Edits to a minibinder against a Marinobacter hemerythrin-like protein

The target was a hemerythrin-like domain-containing protein from Marinobacter.

Target sequence: MATLNQVRHDHANMARLLHVLLLRHESLEQGERPDFHLIREVVDYILDYMNAFVKPLERLYSEHQMARKFKAGEAGQQLAEDYQALRERLDLLSENIDMILLDAVVPMDRFADDLKAYLDAHLAYLRAEREQLFPFFREQLTEEEQKRLLDMLPDGAQANLARLKEDYPQLYEEFKAAPSPFA

Starting binder sequence: SKREILEALKRRLRRLYDDDDEKDRFVRKLDRVIDLVDENEDEFDDDDDFFDLVEDFLLSLDTSAFLRLAFLFLSLYSFFNGDDDDDFSFFFSR

The predicted pose of the binder on its target:
């Protein structure tokens, strides 16, 4: 239960980040120029977050037989491939944003299509994770094993919030400026 | 109020879909979620079970609808539970 709460926390944070990107994609579709500095910060934050899990997950799979069995199965292989594909999509977006911010000619319709494809792929990944990884996590690991997994993974919220203010100030202000849900 | 959150999601869902057949399909799915929560209040006192139910519904939607309704859900949940605004993750935190 407690270990699944941390994964839910990460899903919620991801959904908020993806929502920021969705709104800017809609600006692109309307022919408006979005704030590419904000888009870059969100893309780079997500990529940094996902990159931080690569080595800890590799260590986890090497040390735990049941996790290794899951990784070797069809679902585990597909999840790993999709995770890497998401990182590659984010790398491409980040490179294209760098070119946009340097006033290089970047086809905006292609960038918008790539951004939407990334959003769709990340949503599909969240579905697959919930349908495949969560049942394994809940049913095949003891509570002690679940806690050990969390201890091997990067501690997210507290340390990353301080870095968020410093390293991603526009993203931080975007989240603090979010309107009331009752507006 | 879990019921108030779900009713707010339903009102927004109706505005997201212009096609009457899609709107009716997703509204019926959400109405079933509302009925389930109402009929099993003790089971859904646990916020984890409630979040699982809502996430399952939201993940059945297309990307745009998912992200818009997820944002609304998280904002409403944080508002009703009085979460502290200085933590980036507080909208889902326990």
């Amino acid at each position: 239960m407690a270990t699944l709460n941390q994964v839910r926390h990460d899903h919620a944070n991801m959904a908020r980040l993806l929502h920021v990107l969705l709104l800017r994609h809609e600006s692109l579709e309307q022919g408006e120029r979005p704030d590419f500095h904000l888009i870059r910060e969100v893309v780079d934050y997500i990529l940094d977050y996902m990159n931080a899990f690569v080595k800890p997950l590799e260590r986890l799979y090497s040390e735990h037989q049941m996790a290794r069995k899951f990784k070797a199965g069809e679902a585990g292989q597909q999840l790993a491939e999709d995770y890497q594909a998401l990182r590659e999509r984010l790398d491409l977006l980040s490179e294209n944003i760098d070119m946009i911010l340097l006033d290089a000619v970047v086809p905006m319709d292609r960038f918008a299509d790539d951004l939407k494809a990334y959003l769709d792929a990340h949503l599909a990944y969240l579905r697959a994770e919930r349908e495949q990884l969560f049942p394994f996590f809940r049913e095949q690991l003891t509570e002690e094993e679940q806690k050990r997994l969390l201890d091997m993974l990067p501690d997210g919220a507290q340390a990353n919030l301080a870095r968020l203010k410093e390293d991603y100030p526009q993203l931080y202000e975007e989240f603090k400026a979010a309107p009331s849900p009752f507006a | 109020s879990k019921r108030e959150i779900l009713e707010a999601l339903k009102r927004r869902l109706r505005r997201l879909y212009d096609d009457d057949d899609e709107k009716d399909r997703f509204v019926r799915k959400l109405d079933r979620v509302i009925d389930l929560v109402d009929e099993n209040e003790d089971e859904f006192d646990d916020d984890d079970d409630f979040f699982d139910l809502v996430e399952d519904f939201l993940l059945s939607l297309d990307t745009s609808a998912f992200l818009r309704l997820a944002f609304l859900f998280l904002s409403l949940y944080s508002f009703f539970n009085g979460d502290d605004d200085d933590d980036f993750s507080f909208f889902f935190s326990r």

Every structure and effect described here was predicted by computation, and none was measured.

1. R68K and S75N, both in the binder's helix 5, gave a design that ranked better than the start. Lys68 did what the arginine had done, lying against target Leu22 and pairing with Glu26. Asn75 kept the serine's contact with target Pro181 and added a hydrogen bond to Arg16, perhaps because its amide reaches farther than a hydroxyl. Binder Asp52 also picked up a salt bridge to target Arg138. The new bonds may explain the gain, though neither edit was tested alone. This design became the incumbent.

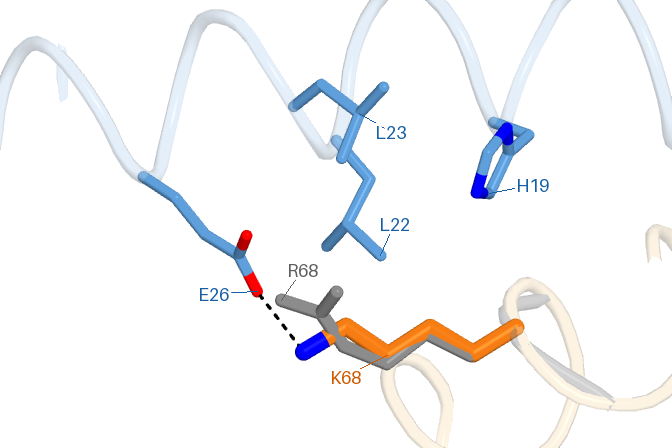
R68K near target His19, Leu22, Leu23 and Glu26, with the old side chain gray, the new one orange and target residues blue. Here and below, any dashes link polar atoms that lie close in one sampled model; the text goes by what most predictions agree on, which may be fewer bonds.

2. With F71Y and L74Q, also in helix 5, the ranking was essentially unchanged. Tyr71 stayed on target His19 but traded Pro179 for Arg16. Leu74 had rested on target Ala12 and Arg16, and glutamine hydrogen-bonded to the backbone of the first and to the second. Polar bonds may simply have replaced nonpolar packing of similar worth. The incumbent stayed.

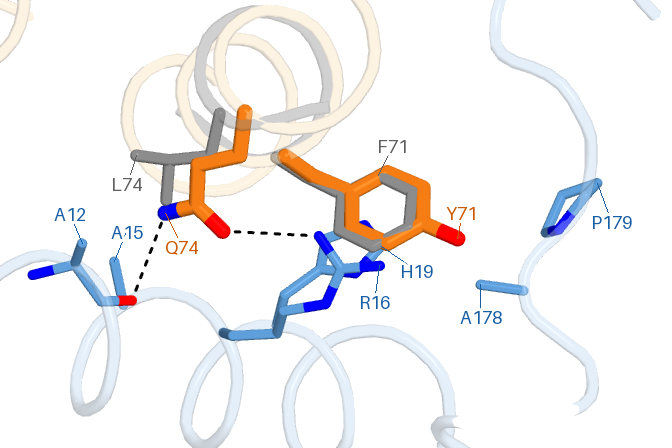
F71Y and L74Q with target Ala12, Arg16, His19 and Pro179.

3. Pairing F71Y with another helix 5 edit, L76Y, ranked higher. The binder shifted, and Tyr71 now touched target His19, Phe175 and Ala178 while hydrogen-bonding to the backbone of Glu174, which phenylalanine's ring cannot do. Tyr76 kept the leucine's contact with target Pro181 but lost Phe182. Binder Arg11 gained a hydrogen bond to the Pro181 backbone, and binder Asp52 let go of target Arg138. With so much rearranged, the credit could not be divided. Both tyrosines were carried forward.

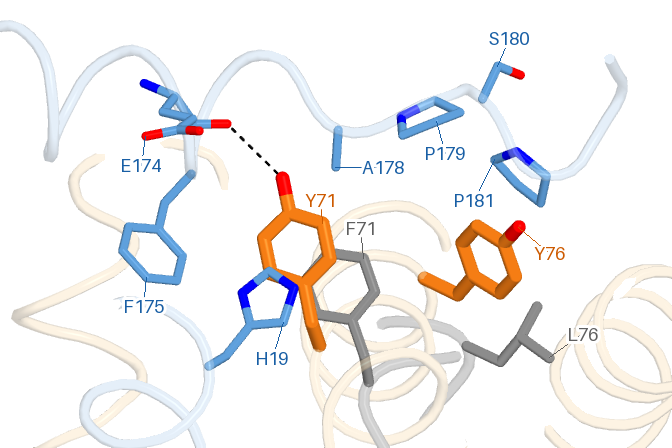
F71Y and L76Y with target His19, Glu174, Phe175, Ala178 and Pro181.

4. L74M in helix 5 and F91Y in helix 6 ranked far worse. Leu74 had packed against target Ala12 and Arg16, and Phe91 against Asn13 and Arg16, so both edits fell on one patch. The variant could not be placed reliably, leaving no new contacts to read. Since position 74 had accepted glutamine, the added hydroxyl at 91 was a suspect, but methionine was not cleared. Both edits were dropped.

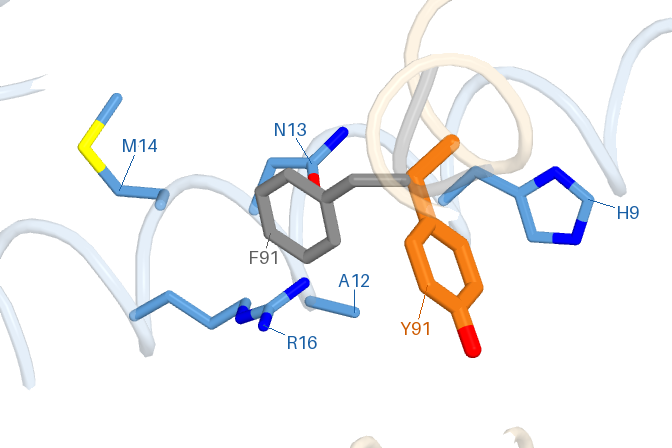
F91Y beside target His9, Ala12, Asn13 and Arg16.

5. E55L in helix 4, together with F92W in helix 6, weakened predicted binding. Glu55 had hydrogen-bonded to target His11 and formed a salt bridge with Arg130, whereas leucine only grazed Arg130. Trp92 settled against target Asn13 and Leu161, where the phenylalanine had merely brushed Asn13. The likeliest reading was that leucine surrendered polar contacts without supplying packing in return. The incumbent was kept.

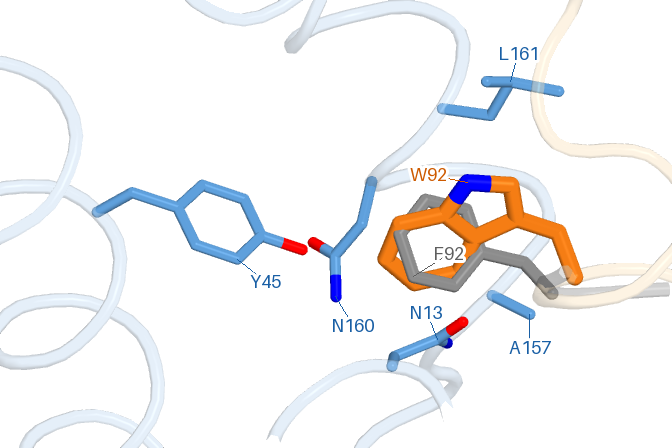
F92W among target Asn13, Tyr45, Ala157 and Leu161.

6. The design carrying N75I in helix 5 and D86L in the loop before helix 6 ranked much lower and was discarded. In the incumbent, Asn75 lay against target Ala178, and Asp86 hydrogen-bonded to Tyr172. Both replacements removed hydrogen-bonding groups, which may have mattered, but the predicted complex was too uncertain to show which did the damage.

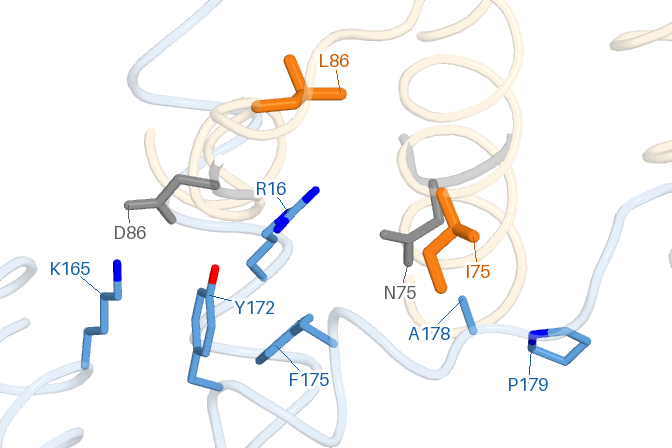
N75I and D86L, with the variant laid onto the earlier design's pose, near target Arg16, Tyr172, Phe175 and Ala178.

7. E55Q and N75D were expected to reduce affinity sharply, and no dependable binding mode emerged. Each nearly preserved shape while changing charge. Glutamine in helix 4 could not keep Glu55's salt bridge to target Arg130, and aspartate in helix 5 put a charge where Asn75 had touched the nonpolar Ala178. Either could have been costly, and neither was retained.

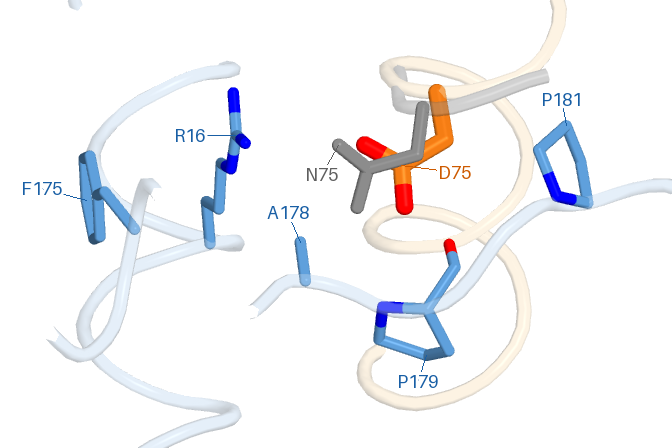
N75D with target Arg16, Phe175, Ala178 and Pro179.

8. R12Y in helix 1 and E55W in helix 4 ranked far better. Arg12 had only skimmed target Pro179, Ser180 and Ala183, and the tyrosine made no lasting contact. Trp55 gave up the glutamate's polar bonds but spread across target His11, Ala12, Ala15 and Arg130. A broad indole can cover small alanines and lie along an arginine, so it plausibly repaid the lost charge as leucine had not. The binder also shifted, bringing its Tyr76 onto target Phe182 and its Asp52 and Asp56 against Arg130. The contacts pointed to Trp55, although R12Y could have helped indirectly. This became the new incumbent.

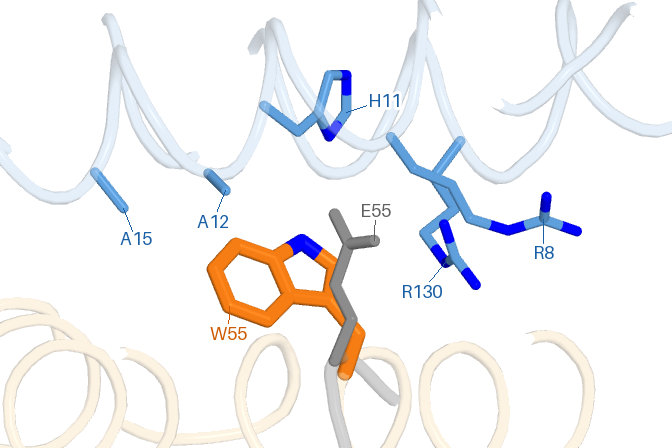
E55W with target His11, Ala12, Ala15 and Arg130.

9. Predicted binding was much weaker with A8F in helix 1 and F66K in helix 5, and the complex had no trustworthy arrangement. Binder Ala8 had sat against target Phe182, where a ring might not fit. Phe66 had covered target Ala15 and Leu123, a nonpolar surface presumably ill suited to lysine's charge. The incumbent stood.

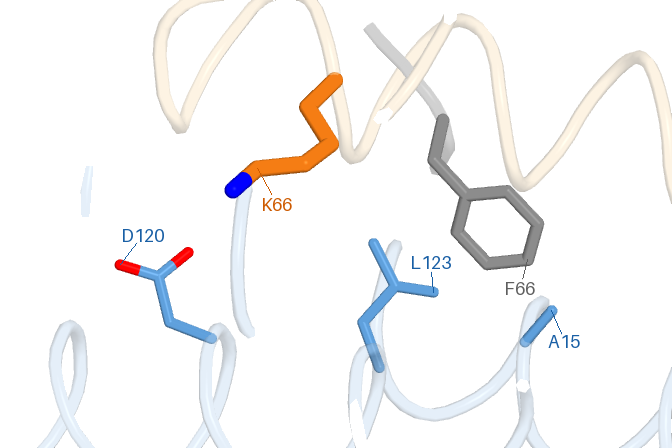
F66K near target Ala15, Asp120 and Leu123.

10. E4R in helix 1 and S89F in helix 6 left the ranking about where it was. Position 4 had no persistent contact with the target in either form. Phe89 reached target Phe175, which the serine had not, but binder Phe88 lost target Lys176, so the changes may have offset each other. Neither edit was adopted.

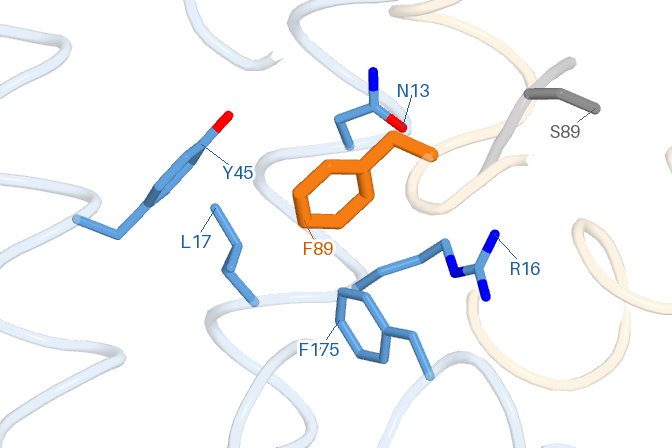
S89F, with the old binder laid onto the new pose, near target Asn13, Arg16, Tyr45 and Phe175.

11. L74Q combined with S89F ranked level with the incumbent, which remained. Gln74 preserved the leucine's packing on target Ala12 and Arg16 and again bonded to the Ala12 backbone, suggesting that this site accepts either side chain. Phe89 this time found target Leu161, while binder Trp55 slipped off target His11.

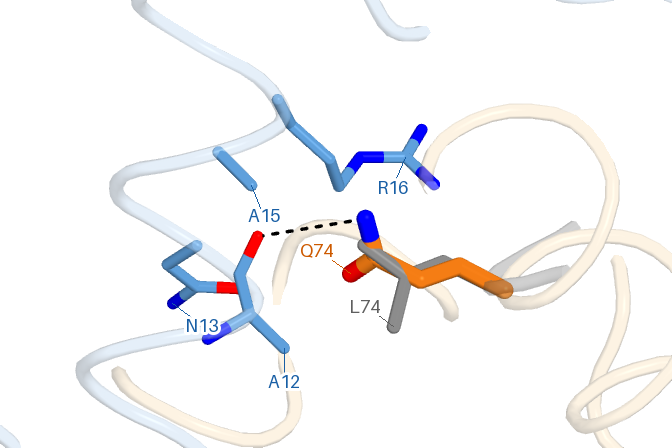
L74Q beside target Ala12, Asn13, Ala15 and Arg16.

12. D86V with S89F made no appreciable difference to predicted binding and was not kept. Asp86 by now only brushed target Lys176, and valine held no contact, so this loop position seemed peripheral. The binder shifted, and Phe89 met target Arg16, Leu161 and Phe175, while binder Asn75 lost its hydrogen bond to Arg16. The partners of Phe89 changed from design to design, suggesting it had no well-defined pocket.

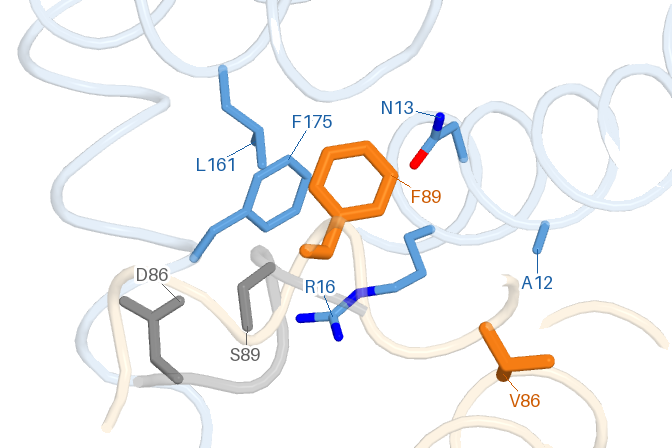
S89F and D86V, with the old binder laid onto the new pose, near target Arg16, Leu161 and Phe175.

13. L59F in helix 4 and F66M in helix 5 ranked much the same as the incumbent. Phe59 kept the leucine's packing on target Arg127 and Arg130 and its backbone hydrogen bond to Arg127, and added Leu126. Met66 held target Leu123 but lost Ala15. Set beside the lysine variant, this suggested that position 66 needs a nonpolar side chain more than a ring. The incumbent was unchanged.

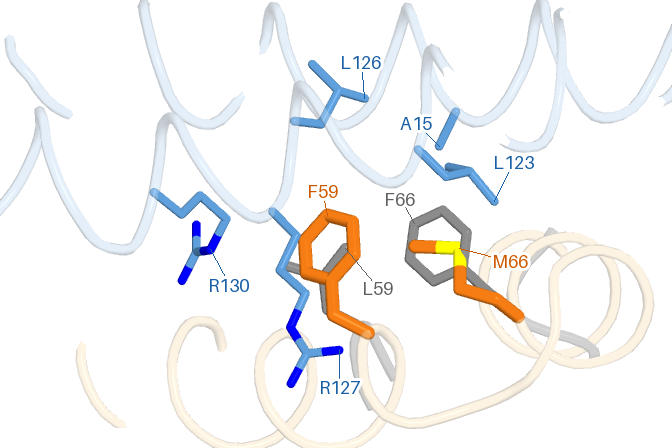
L59F and F66M with target Ala15, Leu123, Leu126, Arg127 and Arg130.

14. The ranking fell steeply with W55Y in helix 4 and K68Y in helix 5. Tyr55 still touched target His11 and Arg130 but no longer covered Ala12 or Ala15. Tyr68 lay on target His19, abandoning the lysine's contact with Leu22 and its salt bridge to Glu26. The binder moved, and its Asp52 lost a backbone hydrogen bond to target Arg130. The smaller ring and the missing charge could each have contributed, and both edits were rejected.

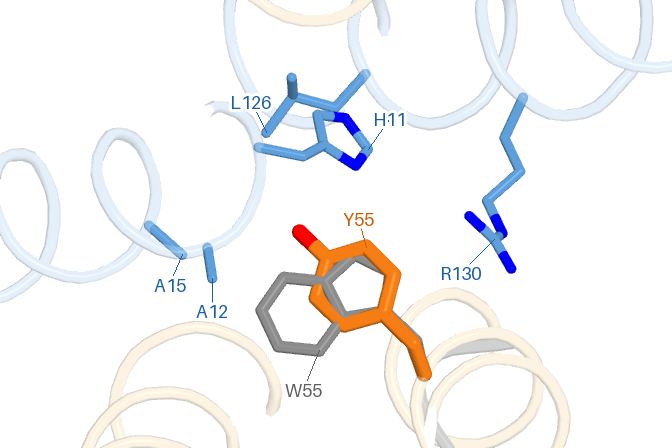
W55Y with target His11, Ala12, Ala15 and Arg130.

15. L61M, in the loop between helices 4 and 5, and F92Y in helix 6 ranked neither higher nor lower. Position 61 bonded to target Arg127 through its backbone, which methionine did equally well. Phe92 had packed on target Leu161 and Phe175, while tyrosine only skirted His9, Ala157, Gln158 and Leu161. Binder Phe90 took up the Phe175 contact, perhaps compensating. The incumbent was retained.

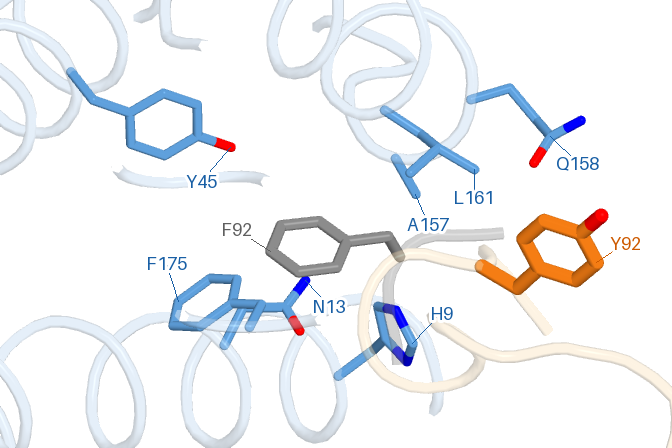
F92Y among target His9, Ala157, Gln158, Leu161 and Phe175.

The best overall was design 8, carrying R12Y, E55W, R68K, F71Y, S75N and L76Y. It ranked far above the start, and its interface was predicted with confidence.

Final binder sequence: SKREILEALKRYLRRLYDDDDEKDRFVRKLDRVIDLVDENEDEFDDDDDFFDLVWDFLLSLDTSAFLKLAYLFLNYYSFFNGDDDDDFSFFFSR

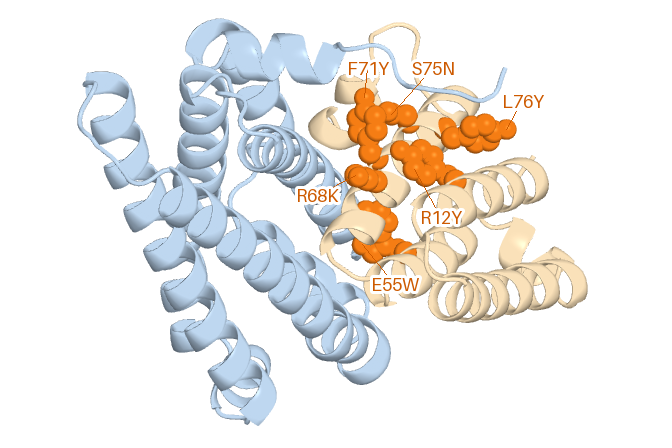
The final complex, with the target pale blue, the binder pale orange and side chains that differ from the start as orange spheres.

Against this target, the predictions favor a binder that pairs acids with the target's arginines and covers the neighboring nonpolar surface. On binder helix 4, that means aspartates at 48, 52 and 56 facing target Arg8, Arg130 and Arg138, and tryptophan at 55 spanning His11, Ala12, Ala15 and Arg130. Binder positions 59 and 61 hold target Arg127 through their backbones and tolerated other hydrophobic residues.

On helix 5, the favored pattern is nonpolar side chains at 66 and 67 for target Ala15, Leu18, Leu22 and Leu123, a positive charge at 68 for Glu26, leucine or glutamine at 74, and asparagine at 75 for Arg16. Tyrosines at binder 71 and 76 meet target His19 and Phe182. On helix 6, phenylalanines at 88, 91 and 92 cover target Asn13, Arg16, Leu161 and Phe175.

The predictions argue against leucine, glutamine or tyrosine at binder position 55, lysine at 66, tyrosine at 68 and isoleucine or aspartate at 75. Designs with Phe8, Met74, Leu86, Tyr91 or Trp92 also ranked lower, and a ring at 89 brought no gain. Edits always came in pairs, so each of these cautions is provisional.